The binder covers a largely helical surface of a penicillinase repressor from Amnibacterium, together with the loops beside those helices. This surface mixes hydrophobic side chains with threonines and several charged residues.

Target sequence: MVGRRAHGQLKTTVLTLLREADAPVTARMLLERWPAGDPVPAFTTVITVLTRLQQAGAVERIEGQEARFALRHVAGGVAAESMLAALFESADRGAALMSFAEQLDPRDLDLLRRAVGGPTP

The starting binder is an antibody Fv: VH: QVQLVQSGAEVKKPGASVKVSCKASGYTFTDHPMNWVRQAPRQGLEWMGMIFPSSGFARYAQKFKDRVTMTRDTSTSTVYMELSSLRSEDTAVYYCARGPSVMEDDIPLDYWGQGTLVTVSS VL: DIVMTQTPLSLSVTPGQPASISCRSSESVEYDGEDTYLYWYLHKPGQPPQLLIYLASNRFSGVPDRFSGSGSGTDFTLKISRVEAEDVGVYYCMQAGTQPLTFGGGTKVEIK

Computed backbone of the complex, before any changes:
Amino acid sequence: MVGRRAHGQLKTTVLTLLREADAPVTARMLLERWPAGDPVPAFTTVITVLTRLQQAGAVERIEGQEARFALRHVAGGVAAESMLAALFESADRGAALMSFAEQLDPRDLDLLRRAVGGPTP
Amino acid sequence: QVQLVQSGAEVKKPGASVKVSCKASGYTFTDHPMNWVRQAPRQGLEWMGMIFPSSGFARYAQKFKDRVTMTRDTSTSTVYMELSSLRSEDTAVYYCARGPSVMEDDIPLDYWGQGTLVTVSS
Amino acid sequence: DIVMTQTPLSLSVTPGQPASISCRSSESVEYDGEDTYLYWYLHKPGQPPQLLIYLASNRFSGVPDRFSGSGSGTDFTLKISRVEAEDVGVYYCMQAGTQPLTFGGGTKVEIK
Repeated sequence: MVGRRAHGQLKTTVLTLLREADAPVTARMLLERWPAGDPVPAFTTVITVLTRLQQAGAVERIEGQEARFALRHVAGGVAAESMLAALFESADRGAALMSFAEQLDPRDLDLLRRAVGGPTP
Repeated sequence: QVQLVQSGAEVKKPGASVKVSCKASGYTFTDHPMNWVRQAPRQGLEWMGMIFPSSGFARYAQKFKDRVTMTRDTSTSTVYMELSSLRSEDTAVYYCARGPSVMEDDIPLDYWGQGTLVTVSS
Repeated sequence: DIVMTQTPLSLSVTPGQPASISCRSSESVEYDGEDTYLYWYLHKPGQPPQLLIYLASNRFSGVPDRFSGSGSGTDFTLKISRVEAEDVGVYYCMQAGTQPLTFGGGTKVEIK
């Protein structure tokens, strides 16, 4: 029997709700909008998940009388930020970039070329 | 300082309803949800539900969903829990307990009221 | 509902000796590979419950360092390194990973 297991699903549900929202939302609104078929977390749990997502750079907190949360609007997200940090730590950025490009598999190298070449017709 | 002061003990007959109050002070009432937890004699603690005073939105444990109503009055900083269709197994001490503010921490039930004994007997 | 099972049901402890209380959940209360939504409360006679440990291992403000929590997933332990007379009461674990919040059946600690 394939049972539903919600282990490690809280972050995914929060991110999905934030993506579907038209505007920044409060932690209470996330609890109100929690999917009907899923186990509903405690309010403190929603707060903790939001705090962890904010610390990881995936979510931003917007201050107000009641704090609101939205997806951080960054293309490529945490992965891109990590790659830039590694590059900027390099003593020889040119060598690091060449080595990185040489080690990409062909599919990823092709994606990189399209990204830096701009939109294709 | 945070204080939660509950209404006094009540004796009820089976089939009646009871409404317990919890008056909050020492913090911004609308920033924290309020929970209700009960303990029957020689039993463990049982969560009944919660209410957000800012909006009035409440969520109840499935066991109580058809019999419990939680309300609040923001002008008096008071939360109410009403339990209907009482039976002898509803004899318990009923506690209000404050939940976290989004601004502060990870503590689900940090301050508790003194408890209200509700006795259901014929 | 997540069932929380505590052992033992009661402990009789000589003052100054250690005590250990186990709590097992029917499902993991550790989510996203990070936080463990497990809490320990002490219910002293004539007082409301008071928080001791939050997120499995953190002492709440004002709680003596003789109290420590540990565990992950489904198995948790509260330890009291040296039991004192003021530690008498019923200890409860609670999970807050999902609603309803559920408590263990309690462990009564007495001084002998």

Binder residues are marked heavy or light and numbered sequentially along each chain; unmarked residues belong to the target. Every structure and binding outcome described here is computed, and none is measured.

Problem: What follows from changing Y to L at light position 37, in CDR-L1 of the starting design?

Solution: The variant is predicted to bind far worse. Light Y37 rests against the helical residues T45 and T48, and with leucine no reliable binding arrangement emerges. The shorter side chain may leave this part of the interface with too little support.

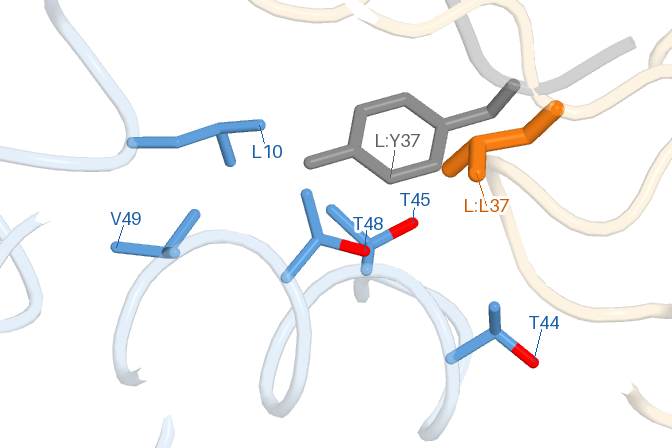
Y to L at light position 37, with the old side chain gray, the new one orange, and target L10, T44, T45, T48 and V49 blue. Throughout, dashed lines are the polar contacts of just the one model drawn; a bond that most other predictions lack is treated as absent in the text.

Problem: How does the starting design respond to D to Q at light position 35, in CDR-L1, together with L to W at light position 55, in CDR-L2?

Solution: Predicted binding is greatly reduced. Light D35 contacts T48 and forms a salt bridge with R52, which light L55 only grazes. The variant cannot be placed with confidence. Glutamine removes the negative charge and tryptophan adds bulk nearby, but their effects cannot be separated here.

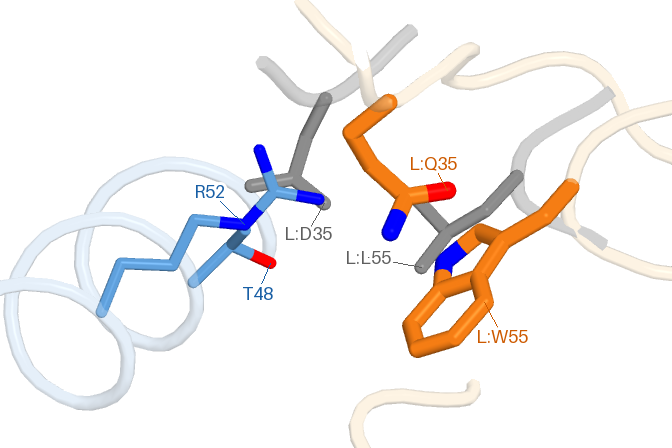
D to Q at light position 35 and L to W at light position 55, near target T48 and R52.

Problem: What is the effect of S to N at heavy position 101, in CDR-H3?

Solution: It is predicted to be very damaging. Heavy S101 only brushes I47, yet asparagine leaves the binding arrangement uncertain. So slight a contact does not explain the result; the loop may need serine to hold its shape.

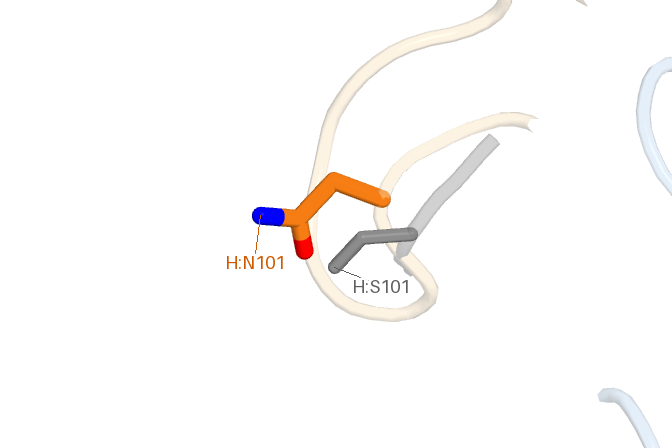
S to N at heavy position 101, with no target residue near enough to be drawn.

Problem: How does Y to I at light position 31, in CDR-L1, compare with the starting design?

Solution: This variant is predicted to bind worse. Light Y31 lies against L10, while the isoleucine variant yields no dependable complex. Isoleucine is also hydrophobic, but it may lack the reach and flat face of the ring.

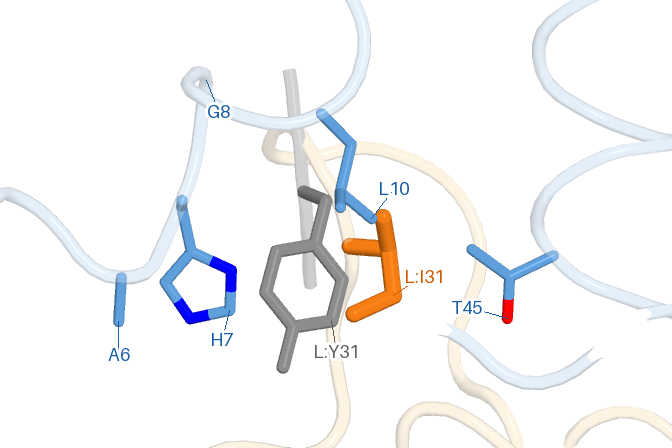
Y to I at light position 31, beside target A6, H7, G8, L10 and T45.

Problem: What happens with D to S at light position 35 alone?

Solution: The mutation is predicted to diminish binding sharply, and the new contacts are uncertain. Serine cannot reproduce the salt bridge between light D35 and R52. Both variants that neutralize this position fare badly, which suggests that its charge matters.

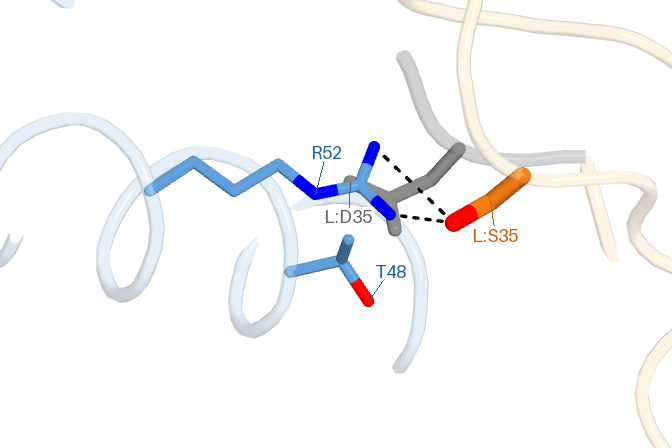
D to S at light position 35, with target T48 and R52.

Problem: What does S to V at heavy position 54, in CDR-H2, do?

Solution: Predicted binding is reduced, so the starting design remains the best design so far. Heavy S54 makes marginal contact with R28, and the valine variant has no trustworthy placement. A wholly nonpolar side chain may be poorly suited to a spot beside arginine.

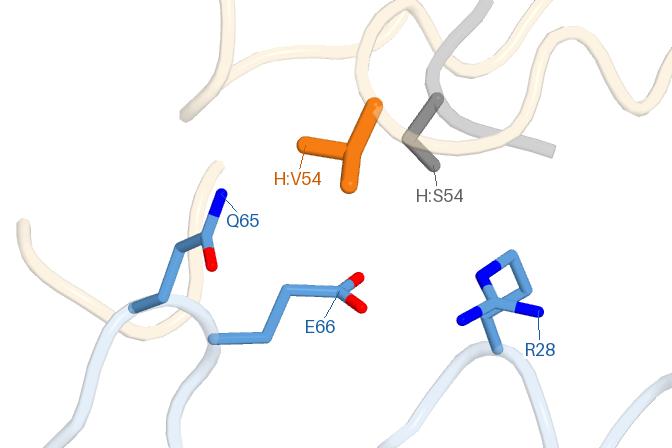
S to V at heavy position 54, near target R28, Q65 and E66.

Problem: How does the design fare with T to L at light position 98, in CDR-L3?

Solution: It is predicted to bind better, and the mutation is carried forward. Both side chains touch P39 in a target loop, while light D32 loses its contact with G8. Leucine may fit the proline ring more snugly, although the contacts alone do not explain the gain.

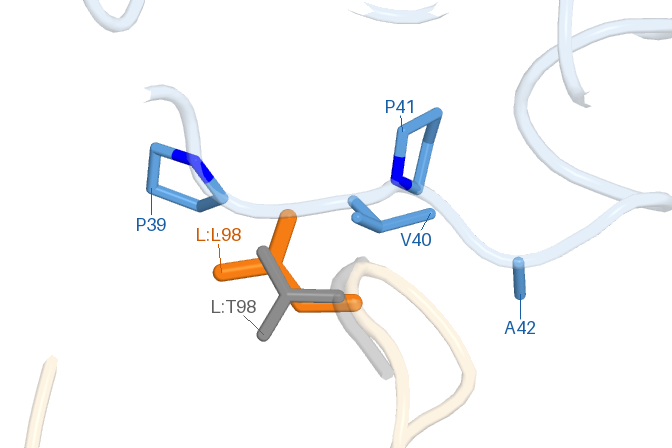
T to L at light position 98, alongside target P39, V40, P41 and A42.

Problem: With light L98 in place, what comes of Y to L at light position 37?

Solution: Predicted binding falls far below that of the best design so far. Tyrosine reaches T45 and T48, whereas leucine keeps only T45. Light E34 gains a salt bridge with R52, but hydrogen bonds disappear from light D32 to the K11 backbone and from light Q99 to the P41 backbone. In this setting, the ring seems to steady neighboring contacts.

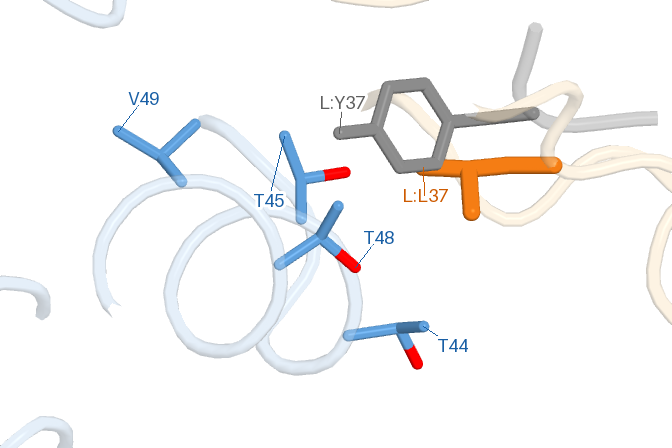
Y to L at light position 37, facing target T44, T45, T48 and V49.

Problem: What results from combining D to P at heavy position 105, in CDR-H3, with G to Y at light position 97, in CDR-L3?

Solution: The pair is predicted to boost binding, and both mutations are kept. Heavy D105 has no consistent target contact, whereas proline meets I47. Light Y97 retains glycine's backbone hydrogen bonds to A42 and T45 and adds packing against L10 and T45.

Elsewhere, heavy S54 gains a hydrogen bond to R28, and light Y31 reaches H7 and V49. Heavy V102 loses its I47 contact and its backbone hydrogen bond to R61, and heavy D106 loses its hydrogen bond to T48. Covering more nonpolar surface plausibly outweighs these losses, but neither mutation can be credited alone.

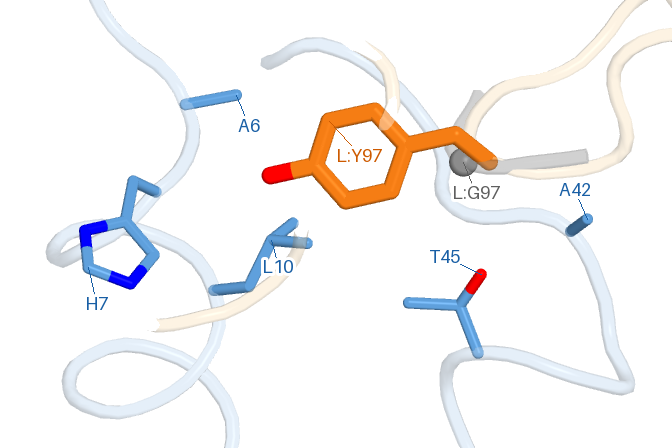
G to Y at light position 97, among target A6, H7, L10, A42 and T45.

Problem: With heavy P105 and light Y97 also present, what comes of Y to L at light position 37?

Solution: Here the mutation is predicted to be advantageous, and it joins the best design so far. Light Y37 touches T44, T45 and T48 and hydrogen-bonds to T48; leucine touches only T44. Contacts of heavy F57 with L31 and heavy P105 with I47 also vanish.

These losses do not explain the improvement. Possibly light Y97, which now covers T45, makes the old ring dispensable and lets a smaller residue fit more comfortably. Whatever the cause, the preceding pair of mutations reverses the predicted effect of this one.

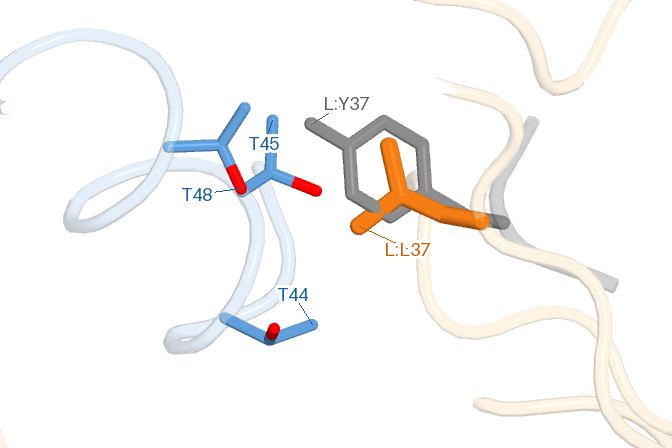
Y to L at light position 37, next to target T44, T45 and T48.

Problem: What is the effect of L to D at light position 98?

Solution: Predicted binding is essentially unchanged, and leucine stays. Aspartate trades the P39 contact for a salt bridge with R5, while light Y31 gains contact with L10. The new interactions may offset the lost packing, so this position apparently need not be hydrophobic.

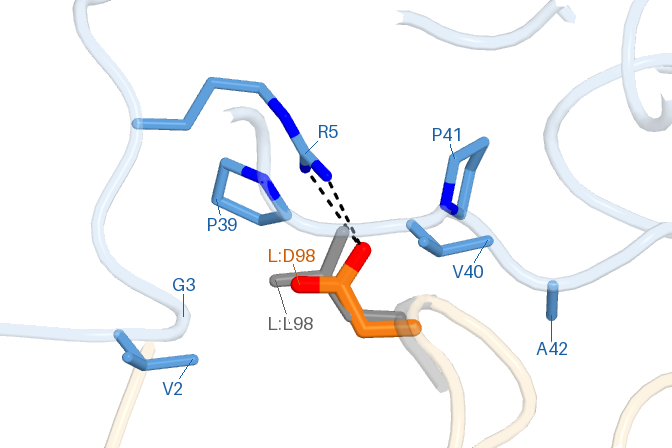
L to D at light position 98, with target residues including R5, P39 and V40.

Problem: How does the design respond to S to P at heavy position 101?

Solution: The variant is predicted to bind far worse. Proline, like serine, only skims I47, but neighboring heavy P100 loses contact with both T44 and I47. A second consecutive proline may distort CDR-H3. Together with the asparagine result, this suggests that serine matters through the shape of the loop.

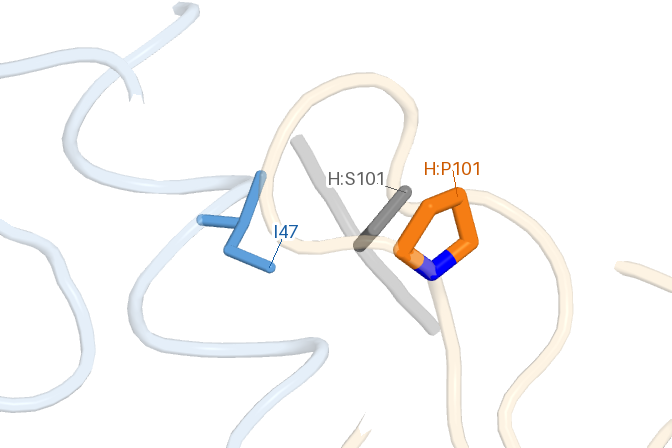
S to P at heavy position 101, beside target I47.

Problem: What follows from L to I at light position 98?

Solution: The mutation is predicted to be tolerated, with no clear gain, so leucine is retained. Isoleucine keeps the P39 contact and adds L10 and V40. The two side chains have similar size and chemistry, and touching more residues does not necessarily improve predicted binding.

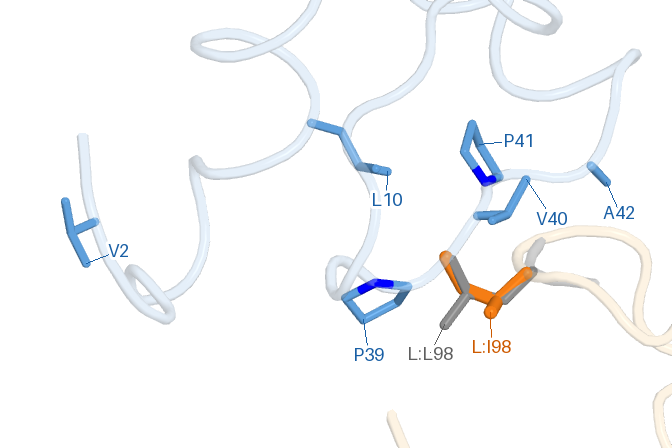
L to I at light position 98, with target residues including L10, P39 and V40.

Problem: What does S to T at heavy position 54 do?

Solution: Predicted binding stays about the same, and serine is kept. Its hydrogen bond to R28 gives way to packing between threonine and that arginine, and heavy F52 gains contact with E32. Threonine resembles valine in shape but has a hydroxyl, hinting that polarity helps here, although valine was tested in a different background.

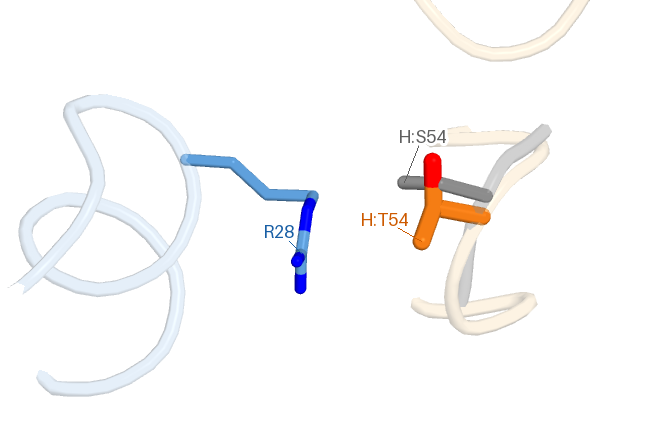
S to T at heavy position 54, near target R28.

The best design overall carries D to P at heavy position 105, Y to L at light position 37, G to Y at light position 97, and T to L at light position 98. It is predicted to bind far better than the starting design, and its interface is modelled with confidence.

Final sequence: VH: QVQLVQSGAEVKKPGASVKVSCKASGYTFTDHPMNWVRQAPRQGLEWMGMIFPSSGFARYAQKFKDRVTMTRDTSTSTVYMELSSLRSEDTAVYYCARGPSVMEPDIPLDYWGQGTLVTVSS VL: DIVMTQTPLSLSVTPGQPASISCRSSESVEYDGEDTLLYWYLHKPGQPPQLLIYLASNRFSGVPDRFSGSGSGTDFTLKISRVEAEDVGVYYCMQAYLQPLTFGGGTKVEIK

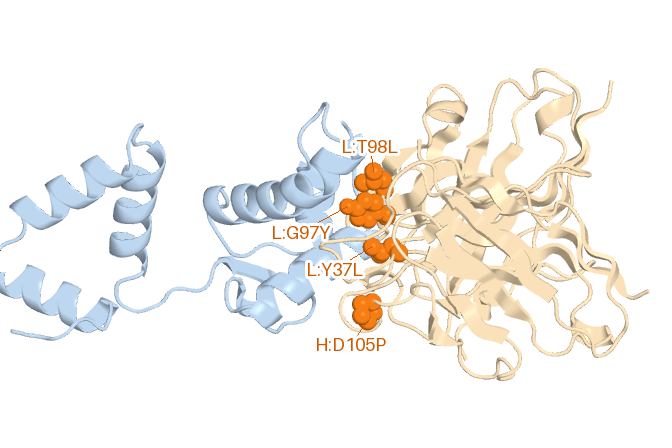
The whole final complex, with the target pale blue, the binder pale orange, and side chains that differ from the start as orange spheres.

The predictions favor a binder that covers the target helix running from F43 to R52. Heavy P33, heavy F52 and heavy P100 surround F43 with nonpolar rings, while acidic light E34 and light D35 pair with R52. The backbones of light A96, light Y97 and light Q99 supply hydrogen bonds to T45, A42 and V40. The favored combination places an aromatic residue at light position 97, against A6, L10 and T45, along with proline at heavy position 105. Leucine is preferred at light position 37 only with that pair present; otherwise tyrosine is strongly favored.

Light position 98 accepts leucine, isoleucine or aspartate, and heavy position 54 suits a small hydroxyl-bearing residue beside R28. The predictions argue against neutralizing light D35 or replacing heavy S101 with asparagine or proline. At least in the starting design, they also disfavor isoleucine at light position 31 and valine at heavy position 54.